User: The target is a DUF2889 domain-containing protein from Gammaproteobacteria: MQELDSPHVFFRRVIFDASPTECRVAMEDEHHYFVLQLGHDGECITSVASTARRTPWTLCPEAERQLQAFVGQPLRQRIAINLPDIDSKQQCTHQYDLLMVALSQALRPGRREYVAKVVGAMHEYRHAQLWLDDEKLLDWRLRGTVIDSEDQCNQQDLRSVMPWADEHLDDQMLEALFVQRRAVMVAASKGFDLDLIPNAGVAMRARAGACFVFQPERAAQAVRVIGSTRQDVRGTGDLLVGWSGV

The starting design is a 93-residue minibinder: MDIFDMLEAMKGEPGDPKLVRQVINMGLFFAFEGVFDTNPEDYEDFKEALEQLKEAMETVLEIGLDDPELREEVEFSLEQVKKMIEAVEEKMQ

Co-folded model of the target and the binder:
């Protein structure tokens, strides 16, 4: 195996802070900073709002209006891997994922924090780790998208893993995998400079309908926010600095 | 100019290895996300995009690369794109 400079280190930090009637969520990685606030009555979502503090495309903040689709969704002990009555392609992928987890985290009072770390470019034998608070839940090697691990996810392929995970993993591990999978996906972007892509329409043929921004009616107008990708993240302590709520 | 226009430009010139790496990695990233996120109604168009990406990578390898590390990266990327085409074909039935 060829020795490489390791400029490809990706971090993602997600904090959930749940009270009896509200769950506040913050997520930051090198490309994104979202804060969400989810109100509930102990059984169902009653309100949802978000603030997009940093996004890769100019239209990403407008996805906030789509979050109203979550009002009325029941809270869940075990995350759902999809919600059939919510069109995920009309959502910001990151906000959608955060809310899918928040429907479960809202039932767990207090503060909980996921940290994901992914080392290596897509063509390398990558190392992906996930912690919940101080406990490491996942510790994988990856060749491409295939998991090489000592846990029961061994040899699963991230491209198709979620139905298997829903069938075989307990509540905590399913949620952990859901968070980790997205982090590993986004980490692959370390292999190139997003500032080279002037708008989302450039990648549209490869990603048509992937998320809110990549819809035909929006993609060409979703301009790259030049310089929005942080170059200074050296550890999770550089993310969500000083966040205490919105 | 979209990413496939960039790939076509790469076929005719050996170019800067850093730029080649950027375009190949960009193509691989979007193909990877597309396999996760493409709606069934768009599978045929997505598969066509993957076939074009595969063809570009094959051509770059045929022309030759003087950078052994970059050649290995393109070979890996081509292997992944072939697997993605197979995955999409299975979903299309």
């Amino acid at each position: 195996m060829q020795e490489l400079d390791s400029p490809h280190v990706f971090f993602r930090r997600v904090i959930f802070d749940a009270s009896p009637t509200e769950c506040r969520v913050a997520m930051e990685d090198e490309h994104h900073y979202f804060v969400l606030q989810l109100g509930h009555d102990g059984e169902c979502i009653t309100s949802v709002a978000s603030t997009a503090r940093r996004t890769p495309w100019t239209l990403c903040p407008e996805a906030e209006r789509q979050l109203q689709a979550f009002v009325g969704q029941p809270l869940r002990q075990r995350i759902a891997i999809n919600l059939p009555d919510i069109d995920s392609k009309q959502q910001c992928t990151h906000q959608y994922d955060l809310l899918m987890v928040a429907l479960s985290q809202a039932l767990r009072p207090g503060r909980r924090e996921y940290v994901a770390k992914v080392v290596g470019a897509m063509h390398e034998y990558r190392h992906a780790q996930l912690w919940l608070d101080d406990e490491k839940l996942l510790d994988w090697r990856l060749r491409g998208t295939v998991i090489d691990s000592e846990d029961q996810c061994n040899q699963q392929d991230l491209r198709s893993v979620m139905p298997w995970a829903d069938e075989h993993l307990d509540d905590q591990m399913l949620e952990a995998l859901f968070v980790q999978r997205r982090a590993v996906m986004v980490a692959a972007s370390k292999g190139f400079d997003l500032d080279l892509i002037p708008n989302a329409g450039v990648a549209m043929r490869a990603r048509a309908g992937a998320c809110f921004v990549f819809q035909p009616e929006r993609a060409a107008q979703a301009v790259r926010v030049i310089g929005s990708t942080r170059q200074d993240v050296r550890g999770t302590g550089d993310l969500l600095v000083g966040w205490s709520g919105v | 100019m979209d990413i496939f226009d960039m790939l076509e430009a790469m076929k005719g010139e050996p170019g800067d290895p850093k730029l080649v790496r950027q375009v190949i990695n960009m193509g691989l990233f979007f193909a990877f996300e597309g396999v996760f996120d493409t709606n069934p109604e768009d599978y045929e168009d997505f598969k066509e995009a993957l076939e074009q990406l595969k063809e570009a990578m094959e051509t770059v390898l045929e022309i030759g690369l003087d950078d052994p590390e970059l050649r290995e990266e393109v070979e890996f990327s081509l292997e992944q794109v072939k697997k993605m085409i197979e995955a999409v074909e299975e979903k299309m039935q």

How does it sit?

Model: The structures and outcomes here all come from computation, not measurement. The binder's second helix supplies most of the interface. Its M26, F29, F30, F32 and F36 cover a largely nonpolar stretch of the target that includes M185, A188, F192, I197 and A203. Its E33 and D37 form salt bridges with target R207, while its fourth helix rests against target H123.

User: Rate E33N as a change to binding.

Model: Neutral, most likely. E33 pairs with target R207, whereas the shorter, uncharged asparagine lies against target M185. That salt bridge seems dispensable, perhaps because binder D37 also pairs with R207. E33 stays.

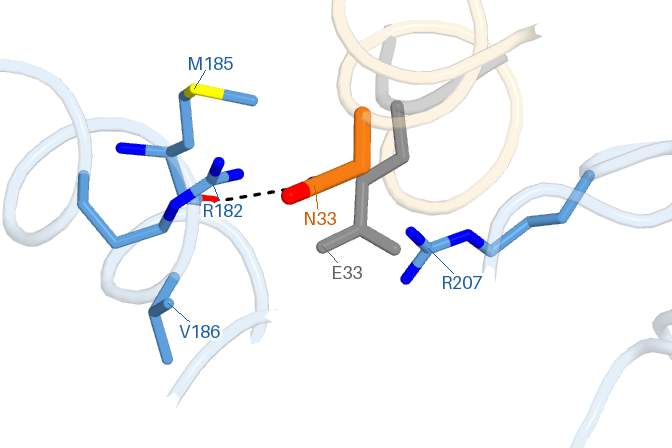
Binder E33N beside target R182, M185, V186 and R207, with the old side chain gray, the new one orange and target residues blue. The close-ups each come from a single predicted structure, whose polar contacts are dashed; the description keeps to bonds found in a majority of the models.

User: Does F30N make a better or a worse binder?

Model: A worse one, by prediction. The phenylalanine on helix 2 nestles against target I197, A203 and R207, and asparagine keeps only R207. A small polar group probably leaves that nonpolar patch poorly covered, so F30 remains.

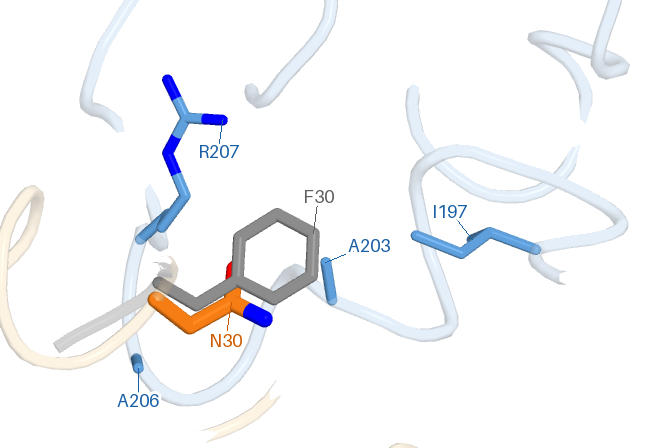
F30N with target I197, A203, A206 and R207.

User: Would you expect E73A to destabilise the complex?

Model: Yes, it is likely destabilised. Both side chains touch target H123 from helix 4, so the local contact doesn't explain it. Farther away, binder Q22 loses its hydrogen bond to the target's D193 backbone and helix 2 sheds some packing, which may contribute. E73 is kept.

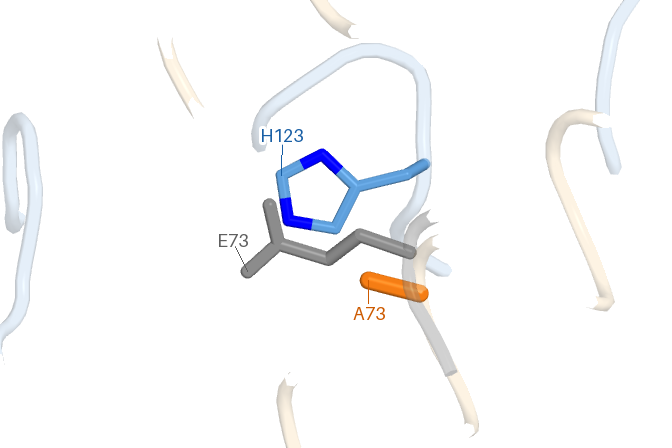
E73A next to target H123.

User: Characterise the effect of Q52N.

Model: Neutral: predicted binding is about the same. Q52, on helix 3, only grazes target R205, and the shorter asparagine makes no lasting contact. There seems little to lose here, and the starting design is still the best design so far.

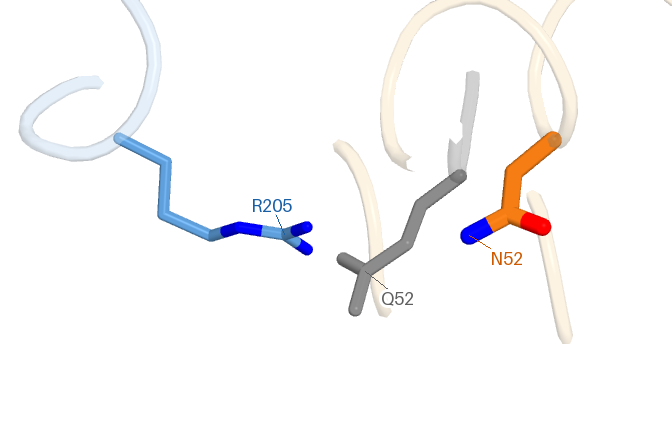
Q52N near target R205.

User: Could M26A weaken the interaction?

Model: Unlikely; it is predicted to strengthen it. Methionine reaches target F192, L196 and I197, while alanine touches only F192, so the contacts alone don't account for the gain. Alanine favours helices and has no flexible side chain to immobilise, which may help helix 2 settle. This variant becomes the best design so far.

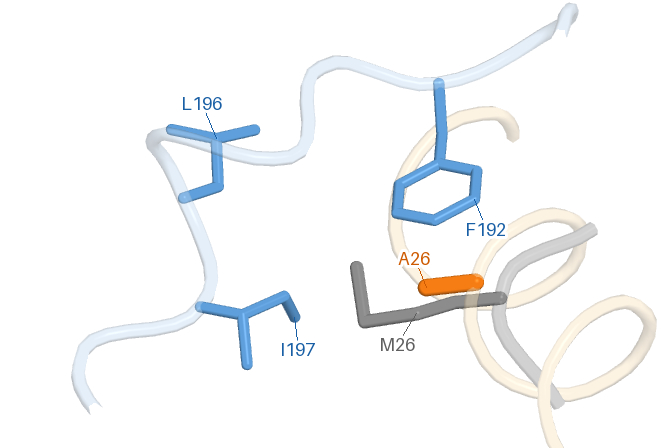
M26A with target F192, L196 and I197.

User: How would you rate F30L, N39W and E79W together?

Model: Very harmful, most likely. Leucine at 30 holds target A203 but loses I197 and R207. Tryptophan at loop position 39 adds target S88 to the existing K89 contact, and tryptophan at 79, on helix 4, replaces a salt bridge to target R143 with simple packing. Binder N25 also loses its hydrogen bond to the target's G191 backbone. Reduced coverage at 30 echoes F30N, but the blame can't be apportioned. None is kept.

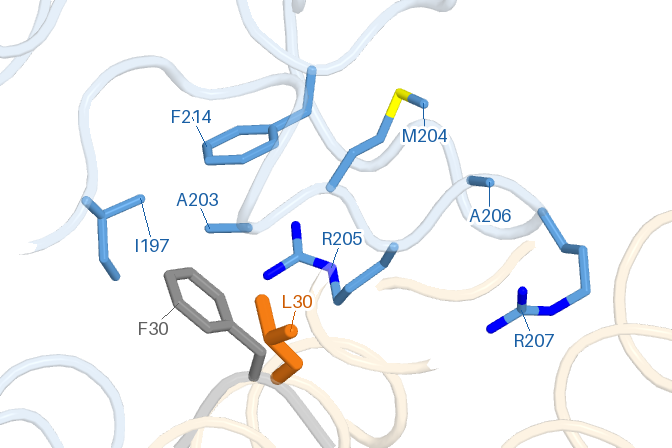
F30L with target I197, A203, R207 and F214.

User: Is the binder better or worse with A31S, V35H and A87M?

Model: Better, according to the prediction. On helix 2, serine at 31 just brushes target A206, where alanine had no stable contact, and histidine at 35 lies against target R159, as valine did. On helix 4, methionine at 87 packs against R159, which alanine scarcely reached. Binder F29 gains target V186, and F30 gains target F214, though some contacts elsewhere lapse. Enclosing the arginine's long side chain may help, but no single substitution can be credited. All three carry forward.

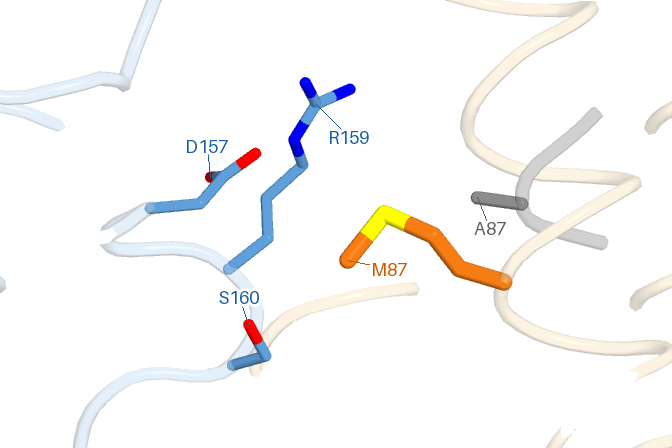
A87M with target D157, R159 and S160.

User: Would F4Y, F29M and M84Q destabilise the complex?

Model: Yes, severely, in the model. Tyrosine at 4, on helix 1, keeps phenylalanine's contact with target R205. F29 spans target M185, V186, A188, S189 and F192, but methionine retains only S189 and F192. Glutamine at 84, on helix 4, leaves target R159 for D157 and a hydrogen bond to S160. The binder shifts, and its N-terminus loses hold of target V202. Losing the broad ring at 29 is a plausible cause, though it isn't tested alone. The variant is dropped.

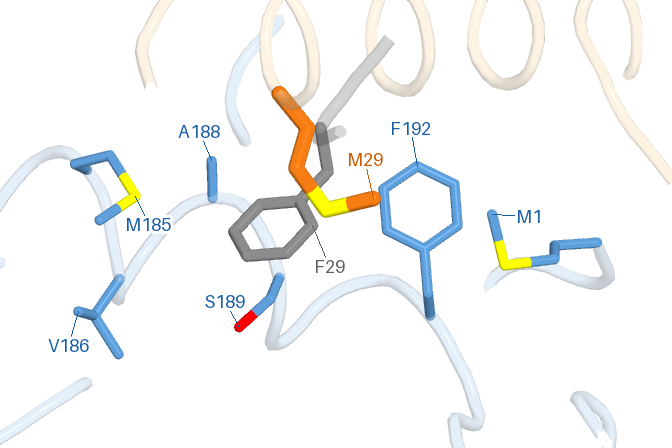
F29M with target M185, V186, A188, S189 and F192.

User: Characterise F32Q, T38I and E73S as a set.

Model: Strongly unfavourable: predicted binding suffers greatly. F32 contacts target M122, T145 and R159, while glutamine abandons these for M185, hydrogen bonding to its backbone. Isoleucine at loop position 38 skims target A208, much as threonine did, and serine at 73 still meets target H123. The binder again changes position. A polar group at 32 may suit its surroundings poorly, but shortening E73 was already unfavourable alone, so either could matter. None carries forward.

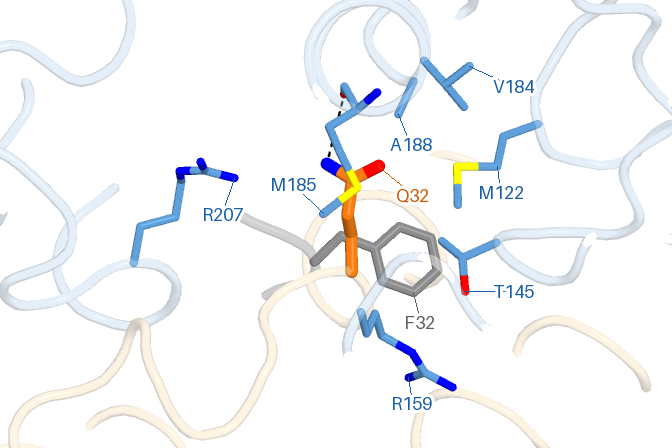
F32Q with target M122, T145, R159 and M185.

User: Could F32L on its own weaken the interaction?

Model: Unlikely; the prediction is for stronger binding. Leucine keeps target M122 and R159 and trades T145 for M185, while binder F30 picks up target I197. A compact nonpolar side chain seems to fit between these methionines better than a ring does. This is now the best design so far.

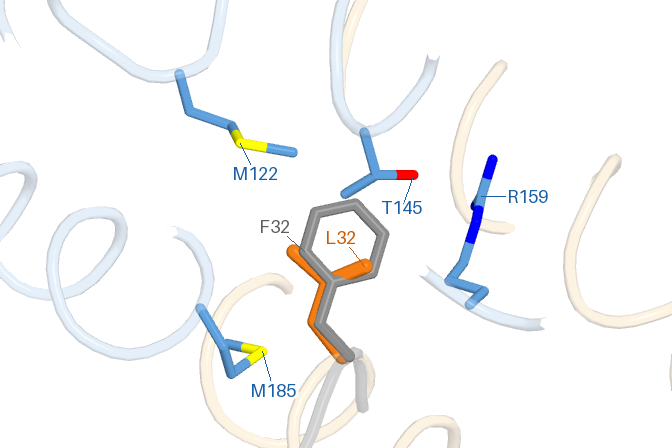
F32L with target M122, T145, R159 and M185.

User: Rate I3L.

Model: Probably neutral for binding. This N-terminal loop residue forms a backbone-to-backbone hydrogen bond with target V202, which either side chain permits. Leucine adds packing against V202 with no evident benefit, so I3 stays.

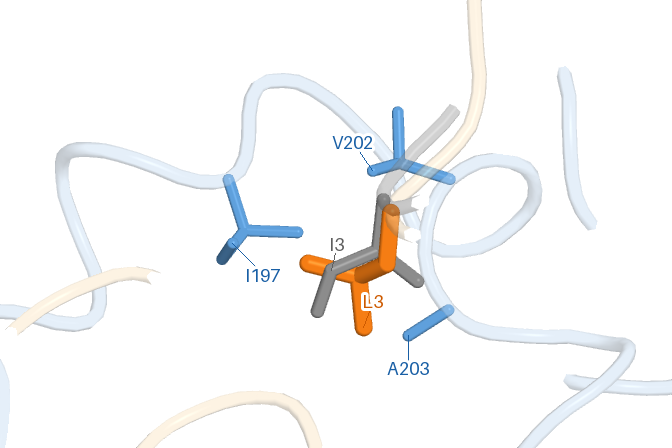
I3L with target I197, V202 and A203.

User: Better or worse with L65Y?

Model: Neither; predicted binding stays comparable. Position 65 lies in a loop away from the interface, where neither leucine nor tyrosine engages the target. L65 is retained.

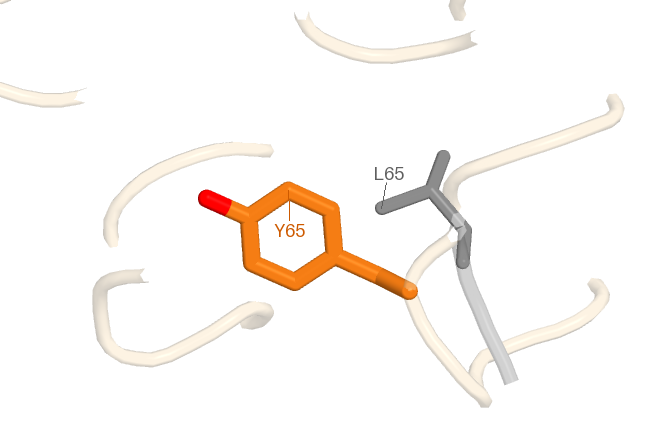
L65Y, with no target residue near enough to be drawn.

User: Do you expect G34A to destabilise the complex?

Model: No, its stability likely stays the same. Glycine and alanine both make only glancing contact with target A206 and R207. Helix 2 appears to have room for the methyl group but gains little from it. G34 stays.

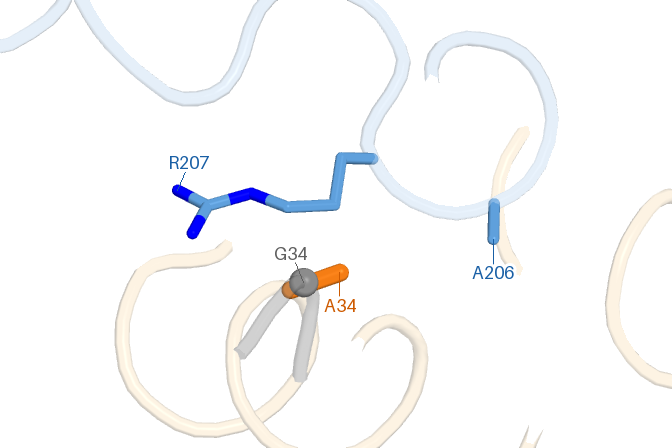
G34A beside target A206 and R207.

User: Characterise the combination of F4H, M6L and F36R.

Model: Unfavourable: binding is predicted to suffer. On helix 1, histidine at 4 loses phenylalanine's contact with target R205, and leucine at 6 meets target V202, whereas methionine grazed L196. F36 lies against target L158, R159, R181 and M185. Arginine instead reaches target S88, T93 and Y96 and forms a salt bridge with D97, but sits near the like-charged R182. The binder moves, and its D2 loses the salt bridge to R205. The new polar contacts apparently don't repay these losses, though the substitutions can't be separated. All are discarded.

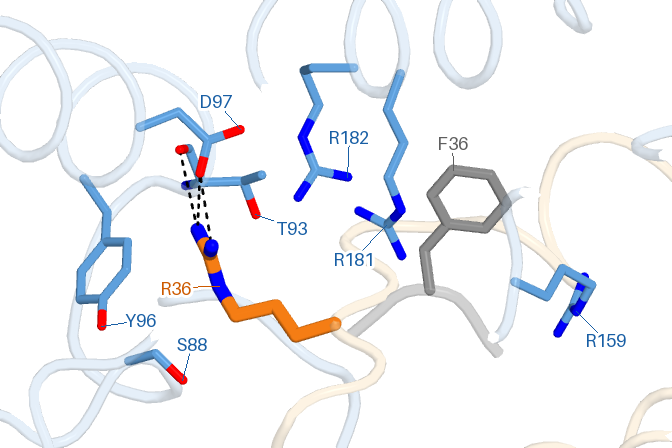
F36R with target S88, T93, Y96, D97, R181 and R182.

User: Could H35F weaken the interaction?

Model: Unlikely; it is expected to stay similar. Both rings lie against target R159, suggesting that histidine's polar atoms aren't essential there. H35 remains.

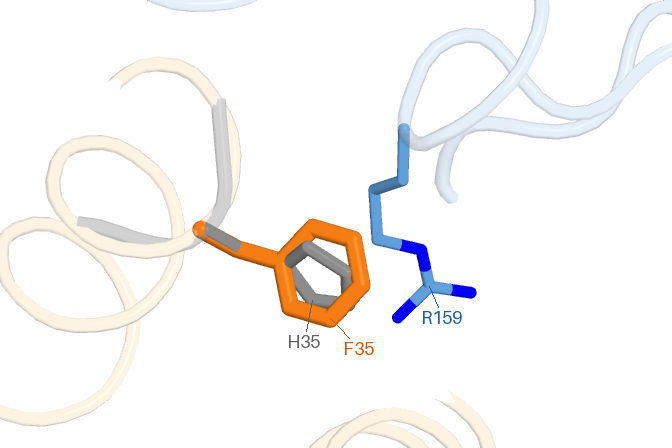
H35F against target R159.

User: Which design is best overall, and what does this target want?

Model: The best carries M26A, A31S, F32L, V35H and A87M. It is predicted to bind far better than the start, with a confidently modelled interface.

Its sequence is: MDIFDMLEAMKGEPGDPKLVRQVINAGLFFSLEGHFDTNPEDYEDFKEALEQLKEAMETVLEIGLDDPELREEVEFSLEQVKKMIEMVEEKMQ

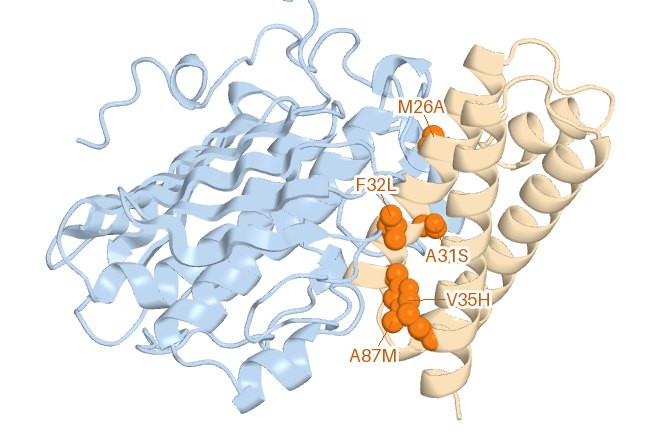
The final complex, with the target pale blue, the binder pale orange and side chains that differ from the start as orange spheres.

The predictions favour a nonpolar face on binder helix 2. Position 30 does best as phenylalanine, covering target I197, A203 and F214. F29, over target M185 to F192, and F36, by target L158 and R181, also look worth keeping, although that evidence comes from combined substitutions. Larger isn't always better: alanine is preferred at 26, and leucine at 32.

Around that face, binder H35, M84 and M87 surround target R159, with either ring tolerated at 35. Acidic binder residues meet target R205, R207 and K89, though the charge at 33 appears optional, and glutamate is favoured over alanine at 73. The substitutions tried at 3, 34, 52 and 65 make little predicted difference. The predictions argue against shrinking F30 or shortening E73 and, more tentatively, against putting polar or charged side chains at 32 and 36.